# Reading the interface of a minibinder against a LUD domain protein

The target is a LUD domain-containing protein from Eubacteriales, and the sequence here may be just one domain of it. The site combines a largely nonpolar patch, formed by helices and strands, with more polar loops alongside. The binder has 63 residues, arranged as two helices joined by a short loop.

Target sequence: MNDQETELYKRFKAKLEAVSGECYRVDTAIEAGELVCKVMIEKGINNVALLTSPIASKGNFVNQIQEKGIEVYTDHFREVTPEAHAGITQVSYAIAELGSLVQADQDASVDQRLCSTLVPIHIALVSTSKLIATLKDTMATLHNLPQIPGFVGFITGPSRTSDIERVLTIGVHGPKQLIVIFVDEKIEEVA

Starting binder: PSSMERLLPLMQKVYQQLKEQIEEYKEMGVPEKVLKHLEKILKMLKEEIEEAKEEIKEEEENQ

Predicted starting complex, target first:
């Protein structure tokens, strides 16, 4: 961990908190799972939709969550997310100057969208090594990938206020809480 | 091609995808403060795109 990463984190955290998001940073994927469990217990979460990811796998999130007596769902998200108390996803990048997250994929992911938008609480995991200073630098980073992403989406903070004035009632709600957890441990995908 | 000539197509693609995201969020009834934040990002991206176009034009005029 270096001083530049800490300054980027502080900038991101300030920007996210200005729009009522919550932001944390932990050293390891196991610690991220511990924090996720603590947050869920504190908020009275009894079930969660967990989208499989490198951080969640390395952190043994399924077992950690089950040991706390919380139901965890790892598939069938179309049926699960309308009733889920929270959703856990890993996102591609974070932009410090904006306090915003970026999801970049070859194709739009229905499951990513279900777990991040149809739940009242979105817990977003991101590698600290993917925290980038500016929108421009983020675009340059995407351009230099071995394969340029076919889909790029932005996550900018809680998409619903506690006062549900403008959210449609037809079972489609944006999350009212966004919790971002940066994980310093670098995790390589095996397959 | 300059770094801006290479980066411009990606920025334009991301701009179009963000526009589509904003329209979809409007249909979903997403709160205005979230829409305004996304529109701010869209405006910032548009400004970067226009700056890149001007840099490319200046380079062509100096050749």
């Amino acid at each position: 961990m270096n001083d530049q990463e800490t300054e980027l984190y502080k900038r991101f955290k300030a920007k996210l908190e200005a729009v009522s998001g919550e932001c944390y940073r932990v050293d390891t994927a196991i610690e991220a799972g511990e924090l996720v469990c603590k947050v869920m217990i504190e908020k009275g979460i009894n079930n969660v939709a967990l989208l499989t990811s490198p951080i969640a796998s390395k952190g043994n999130f399924v077992n950690q969550i089950q040991e706390k007596g919380i139901e965890v769902y790892t598939d069938h998200f179309r049926e699960v997310t309308p009733e889920a108390h929270a959703g856990i996803t890993q996102v591609s990048y974070a932009i410090a100057e904006l306090g915003s997250l970026v999801q970049a994929d070859q194709d739009a992911s229905v499951d990513q969208r279900l777990c991040s938008t149809l739940v009242p609480i979105h817990i977003a995991l991101v590698s600290t090594s993917k925290l980038i200073a500016t929108l421009k630098d983020t675009m340059a980073t995407l351009h230099n990938l071995p394969q340029i992403p076919g889909f790029v989406g932005f996550i900018t903070g809680p998409s619903r206020t506690s006062d549900i004035e403008r959210v449609l009632t037809i079972g489609v709600h944006g999350p009212k809480q966004l919790i971002v957890i940066f994980v310093d441990e670098k995790i390589e995908e095996v397959a | 091609p300059s770094s801006m000539e290479r980066l411009l197509p990606l920025m334009q693609k991301v701009y179009q995808q963000l526009k589509e995201q904003i329209e979809e969020y409007k249909e979903m009834g997403v709160p205005e403060k979230v829409l305004k934040h996304l529109e701010k990002i869209l405006k910032m991206l548009k400004e970067e795109i226009e700056e890149a176009k001007e840099e490319i034009k200046e380079e062509e005029e100096n050749q």

All structures here are computed models, and the binding outcomes are predictions drawn from them, not measurements.

At the outset, the binder's first helix runs past the target's H143, M139 and the strand from G150 to F154. Its loop sits by target S159 and R160, and its second helix returns across target T156, L98 and L135. Each candidate is made from the running best and compared with it.

## L to F at position 10, P to S at position 31

Binder L10, in the first helix, packs against the target's M139, L142 and H143, while loop residue P31 rests on target S159 and R160. The two substitutions on the target: probable improvement, and a large one.

F10 keeps the leucine's partners and also reaches target I148 and P149, so the ring probably fills this nonpolar recess more completely. S31 makes a backbone-to-backbone hydrogen bond with target S159, and unlike proline it has an amide hydrogen to offer. Either could account for the gain, and both carry forward.

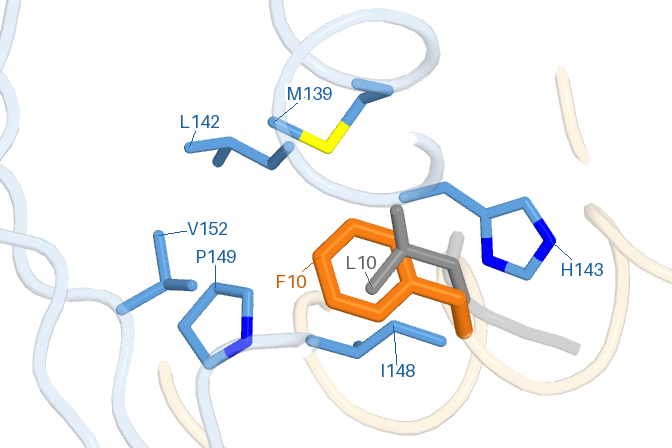
L to F at position 10 beside target M139, L142, H143, I148 and P149, with the old side chain gray, the new one orange and target residues blue. Only one of the repeated predictions is pictured each time, with dashes for its possible hydrogen bonds; the discussion ignores those that don't recur across predictions.

## Q to M at position 17

Binder Q17, midway along the first helix, hydrogen bonds to the backbone of target G150 and V152. Here is the call for the methionine: predicted binding is flat.

M17 packs against target G150, F151 and V152, and binder K13 loses its hydrogen bond to the backbone of target P149. Nonpolar contact seems to repay roughly what the hydrogen bonds were worth. The running best keeps Q17.

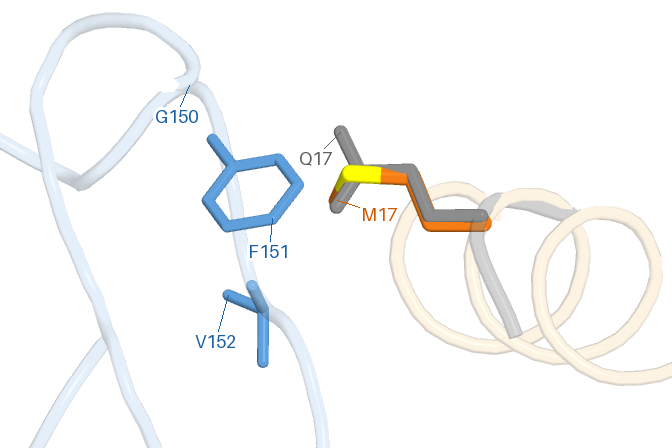
Q to M at position 17, with target G150, F151 and V152.

## L to R at position 18

Binder L18, in the first helix, leans on the target's F154. All told, the arginine variant is predicted to bind the target far more weakly.

The model no longer settles on a reliable placement, so there are no new contacts to trust. Most likely a long, charged side chain cannot be accommodated where leucine covers the aromatic ring. L18 stays.

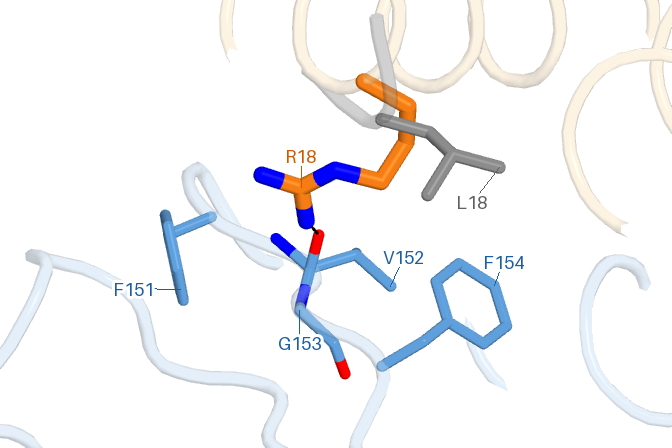
L to R at position 18, with target F151, V152, G153 and F154.

## L to W at position 7, E to W at position 48

Binder L7, early in the first helix, touches target H143, and E48, in the second helix, lies against target K136. The two tryptophans on the target: probable impairment.

W7 adds contact with target A140, W48 adds target L135, and binder Q17 picks up target F151. However, binder K13 loses its bond to target P149, and binder M44 comes off target L98. The bulky rings may disturb how the helices sit, though the cost cannot be pinned on either. Neither is kept.

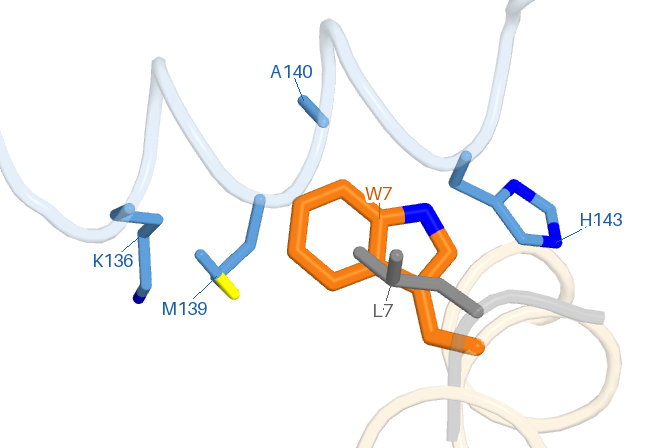
L to W at position 7, with target K136, M139, A140 and H143.

## L to I at position 7, G to S at position 29

Binder L7 packs on target H143, and G29, in the loop, only grazes target T161 and R166. Here is the call for this pair: predicted binding is down.

I7 still meets target H143 and S29 now touches target V172, while binder K13 again lets go of target P149. These contacts do not readily explain the drop. Isoleucine suits a helix less well than leucine, and glycine may ease the turn, but neither idea is tested separately. Both substitutions are discarded.

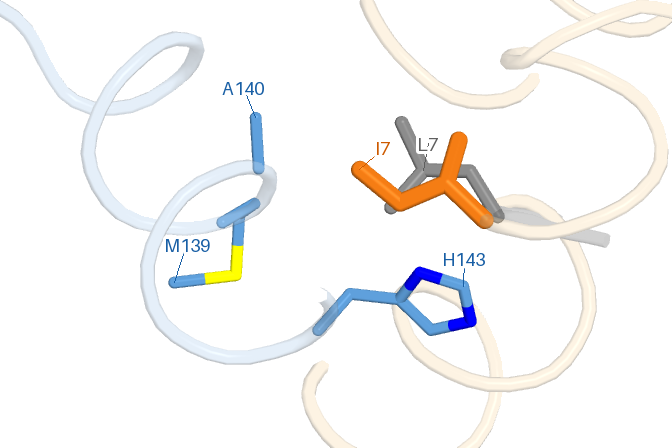
L to I at position 7, with target M139, A140 and H143.

## V to D at position 14

Binder V14, in the first helix, sits among the target's M139, V152 and F154. All told, the aspartate variant is expected to bind the target much more weakly.

No convincing bound arrangement emerges. A carboxylate here would have to shed its water with no positive partner among those side chains, which is the likely problem. V14 is retained.

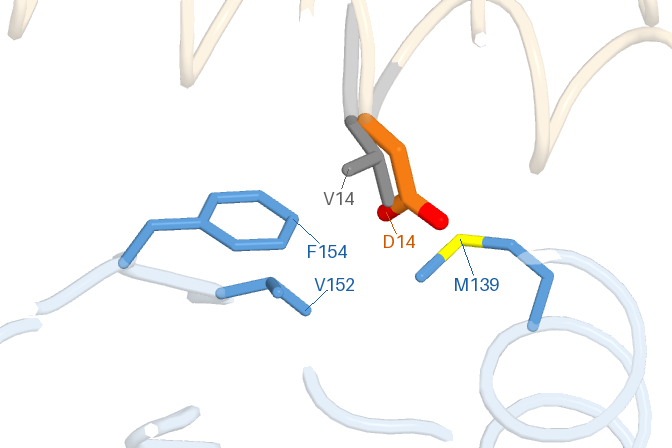
V to D at position 14, laid onto the earlier design's pose, with target M139, V152 and F154.

## Q to M at position 17, H to R at position 37

Binder Q17 bonds to the backbone of target G150 and V152. H37, in the second helix, packs on target L98 and T156 and hydrogen bonds to the L98 backbone, S100 and T156. This combination on the target: probable improvement.

M17 again lies on target G150, F151 and V152, and the bond from binder K13 to target P149 disappears. R37 reaches the backbone of target K15 and L98 and packs on target V19 and T156. Since M17 alone made no predicted difference, the arginine probably supplies the gain, perhaps because its long side chain can deliver hydrogen bonds to more distant carbonyls. Both join the running best.

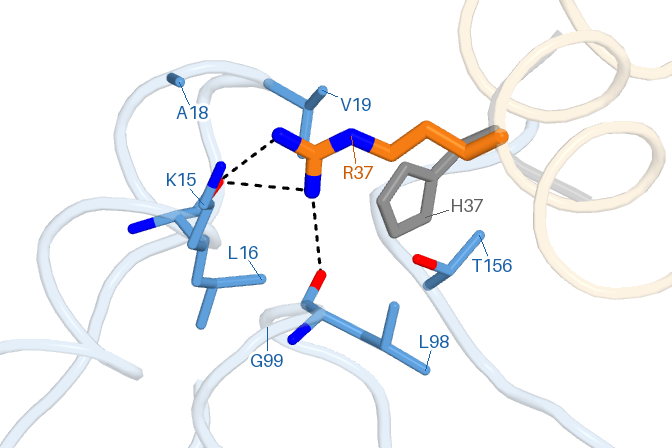
H to R at position 37, with target K15, V19, L98 and T156 among the residues drawn.

## E to R at position 27, V to M at position 30

Binder E27, late in the first helix, has no consistent contact with the target, and loop residue V30 touches target S159. Here is the call for these substitutions: predicted binding is up.

R27 also finds no regular partner, but M30 extends to target H173 while keeping S159. Nearby, binder M28 gains a backbone-to-backbone hydrogen bond with target H173, and binder V34 settles on target S159. A better-seated loop is a plausible explanation, although the charge reversal at 27 may also contribute. Both are carried forward.

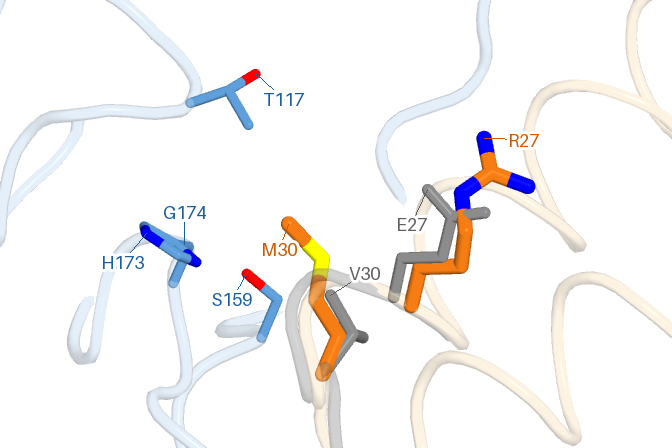
V to M at position 30 and E to R at position 27, with target T117, S159, H173 and G174.

## M to H at position 17, E to A at position 48

Binder M17 covers target G150, F151 and V152, and E48 rests against target K136. All told, this variant is predicted to bind the target far more weakly.

H17 only brushes the strand, A48 has no lasting contact, and binder M28 loses its backbone bond to target H173. Histidine seems to reproduce neither glutamine's hydrogen bonds nor methionine's packing, while alanine removes a negative charge beside a lysine. Either or both may be responsible, and the running best is unchanged.

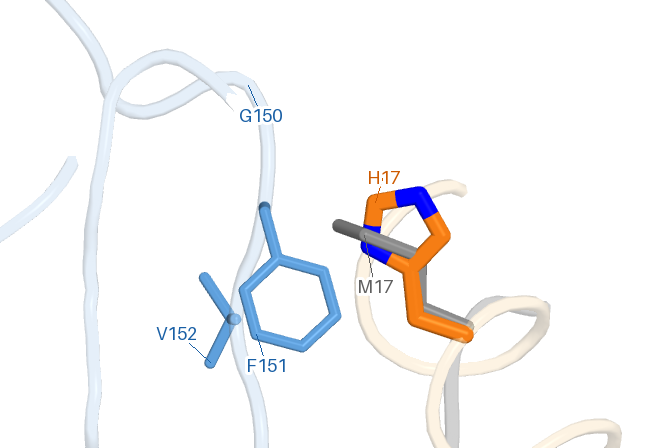
M to H at position 17, with target G150, F151 and V152.

## K to D at position 33

Binder K33, near the start of the second helix, makes no sustained contact with the target. Aspartate at 33 on the target: probable improvement.

D33 packs against target R160 and hydrogen bonds to its backbone. Replacing a positive charge with a negative one beside an arginine probably helps too. Elsewhere, binder S31 bonds to target S159, M30 reaches target G174 and L7 touches target A140, while binder M28 leaves target H173 and Q21 stops packing on target F154. This candidate becomes the running best.

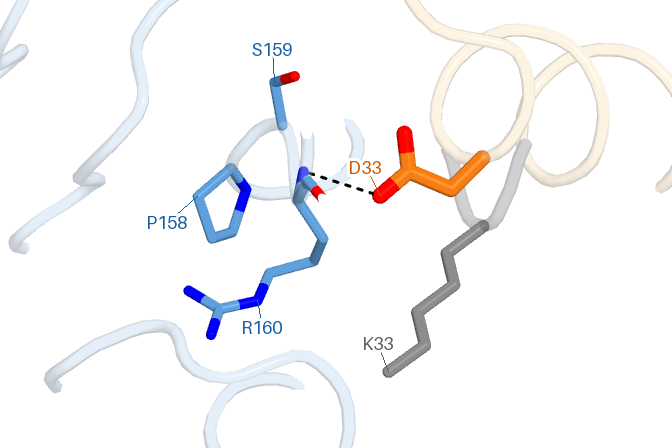
K to D at position 33, with target P158, S159 and R160.

## E to W at position 55

Binder E55 lies far along the second helix, without a regular target partner. Here is the call for the tryptophan: predicted binding is flat.

W55 finds no steady contact either, presumably because even a large ring cannot engage the site from here. E55 stays.

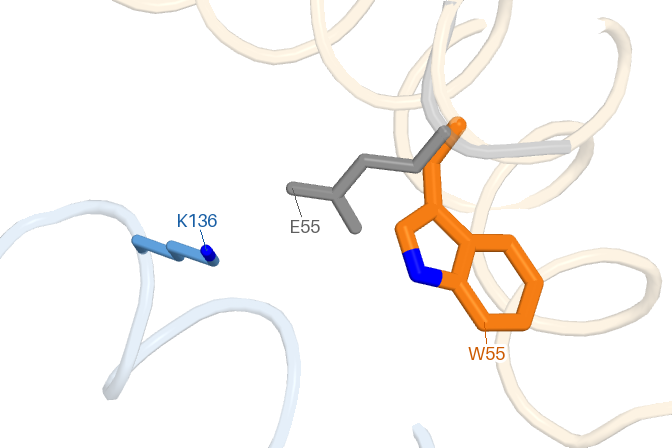
E to W at position 55, with target K136.

## R to A at position 6, I to L at position 41

Binder R6, in the first helix, makes a backbone hydrogen bond to target H143. I41, in the second, packs on target L98, L135 and F154. All told, the variant is expected to bind the target about as well as the running best.

A6 just skims target H143, and L41 keeps target L135 and F154 but loses L98. Unless the effects cancel, these losses seem to matter little, with leucine preserving the nonpolar character at 41. Neither substitution is adopted.

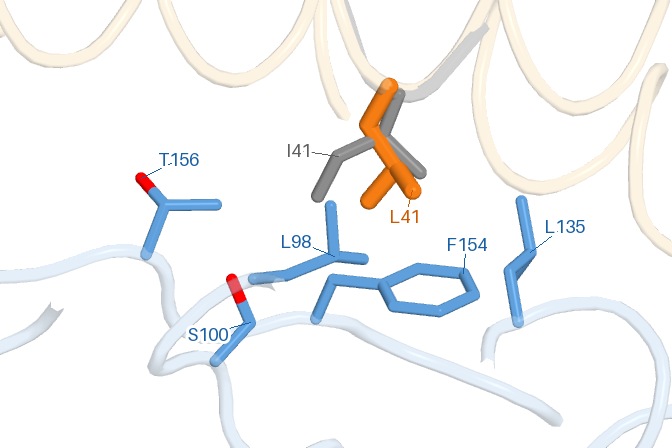
I to L at position 41, with target L98, S100, L135, F154 and T156.

## S to K at position 3, E to K at position 32

Binder S3 and E32 begin the first and second helices, and neither holds a contact with the target. The two lysines on the target: probable wash.

K3 stays clear and K32 merely grazes target D163, apparently too loosely for the opposite charges to help. The running best stands.

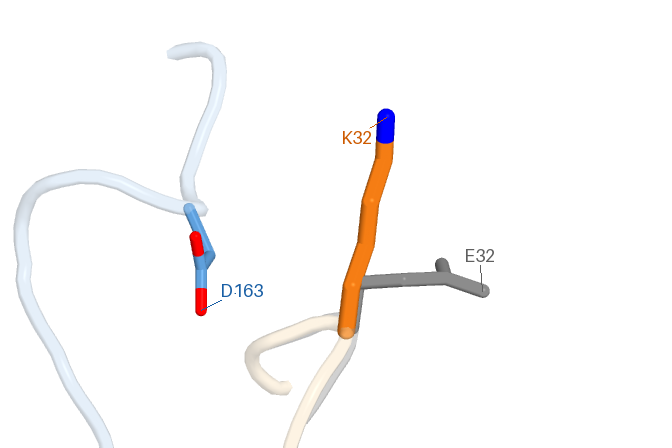
E to K at position 32, with target D163.

## S to T at position 2

Binder S2, just ahead of the first helix, has no stable target contact. Here is the call for the threonine: predicted binding is essentially flat.

T2 is likewise out of reach, so its extra methyl group probably has nothing to pack against. S2 remains.

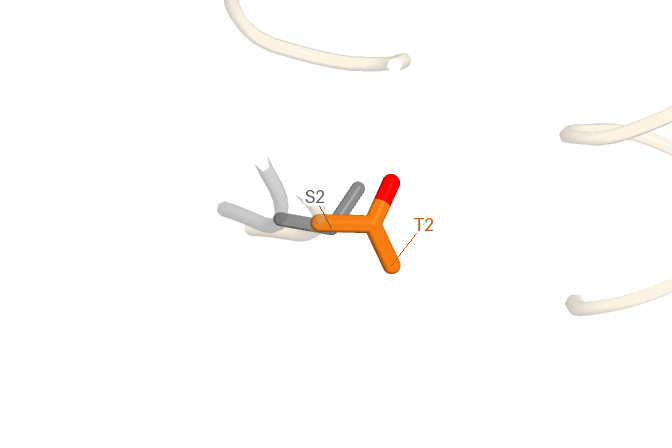
S to T at position 2, with no target residue near enough to draw.

## S to K at position 3, K to R at position 13

Neither S3 nor K13, both in the binder's first helix, touches the target consistently in the running best. All told, this variant is predicted to bind the target no differently.

K3 remains free, and R13 lightly brushes target G150. Binder L7 slips off target A140 and D33 stops packing on target R160, which suggests that these particular contacts are marginal. Neither substitution is kept.

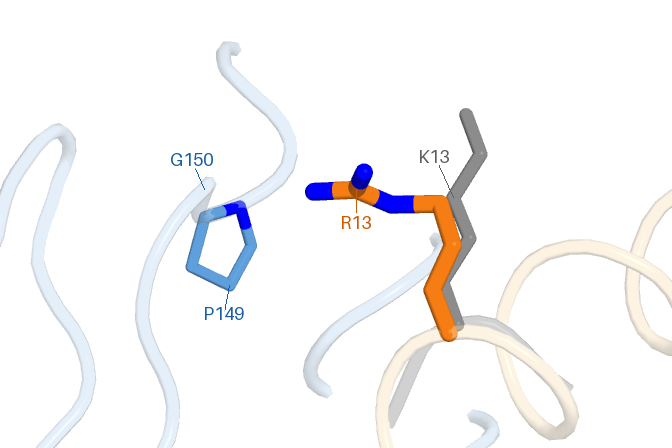
K to R at position 13, with target P149 and G150.

## The resulting design

The best design overall is the candidate that introduced D33. It carries F10, M17, R27, M30, S31, D33 and R37, has a confidently modeled interface, and is predicted to bind far better than the starting binder.

Final binder: PSSMERLLPFMQKVYQMLKEQIEEYKRMGMSEDVLKRLEKILKMLKEEIEEAKEEIKEEEENQ

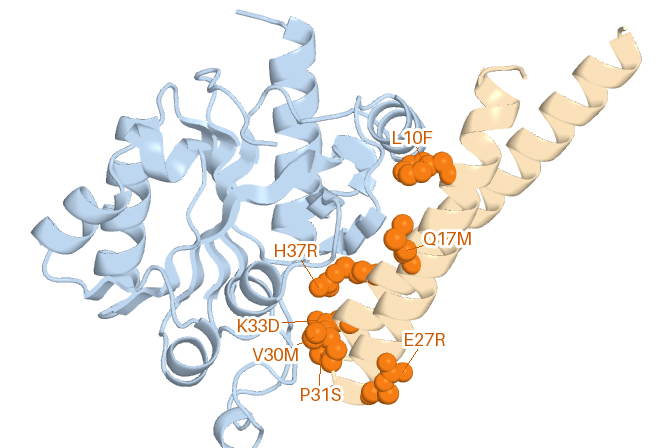
The whole final complex, with the target pale blue, the binder pale orange and the side chains that differ from the start as orange spheres.

## What this target wants from a binder

The predictions favor a nonpolar face on the binder's first helix, with V14 and L18 against the target patch formed by M139, V152 and F154. An aromatic ring at 10, reaching target I148 and P149, belongs to the largest predicted gain, shared with S31. Position 17 accepts methionine for packing or glutamine for backbone hydrogen bonds. On the second helix, isoleucine or leucine at 41 covers target L135 and F154.

Around that core, the models favor methionine at 30 toward target H173, serine at 31 by target S159, aspartate at 33 by target R160, and arginine at 37, which ends up bonding to the target backbone from T156 to P158. Binder Q21 bonds to the backbone of target F154 and E24 forms a salt bridge with target R113, though neither is tested by substitution.

The clearest thing to avoid is charge at binder positions 14 and 18. L7, G29 and E48 are prudent to keep, and histidine at 17 is suspect, although those predicted losses all come from paired substitutions. The changes tried at positions 2, 3, 13, 32 and 55, which have little or no contact with the target, bring no predicted benefit.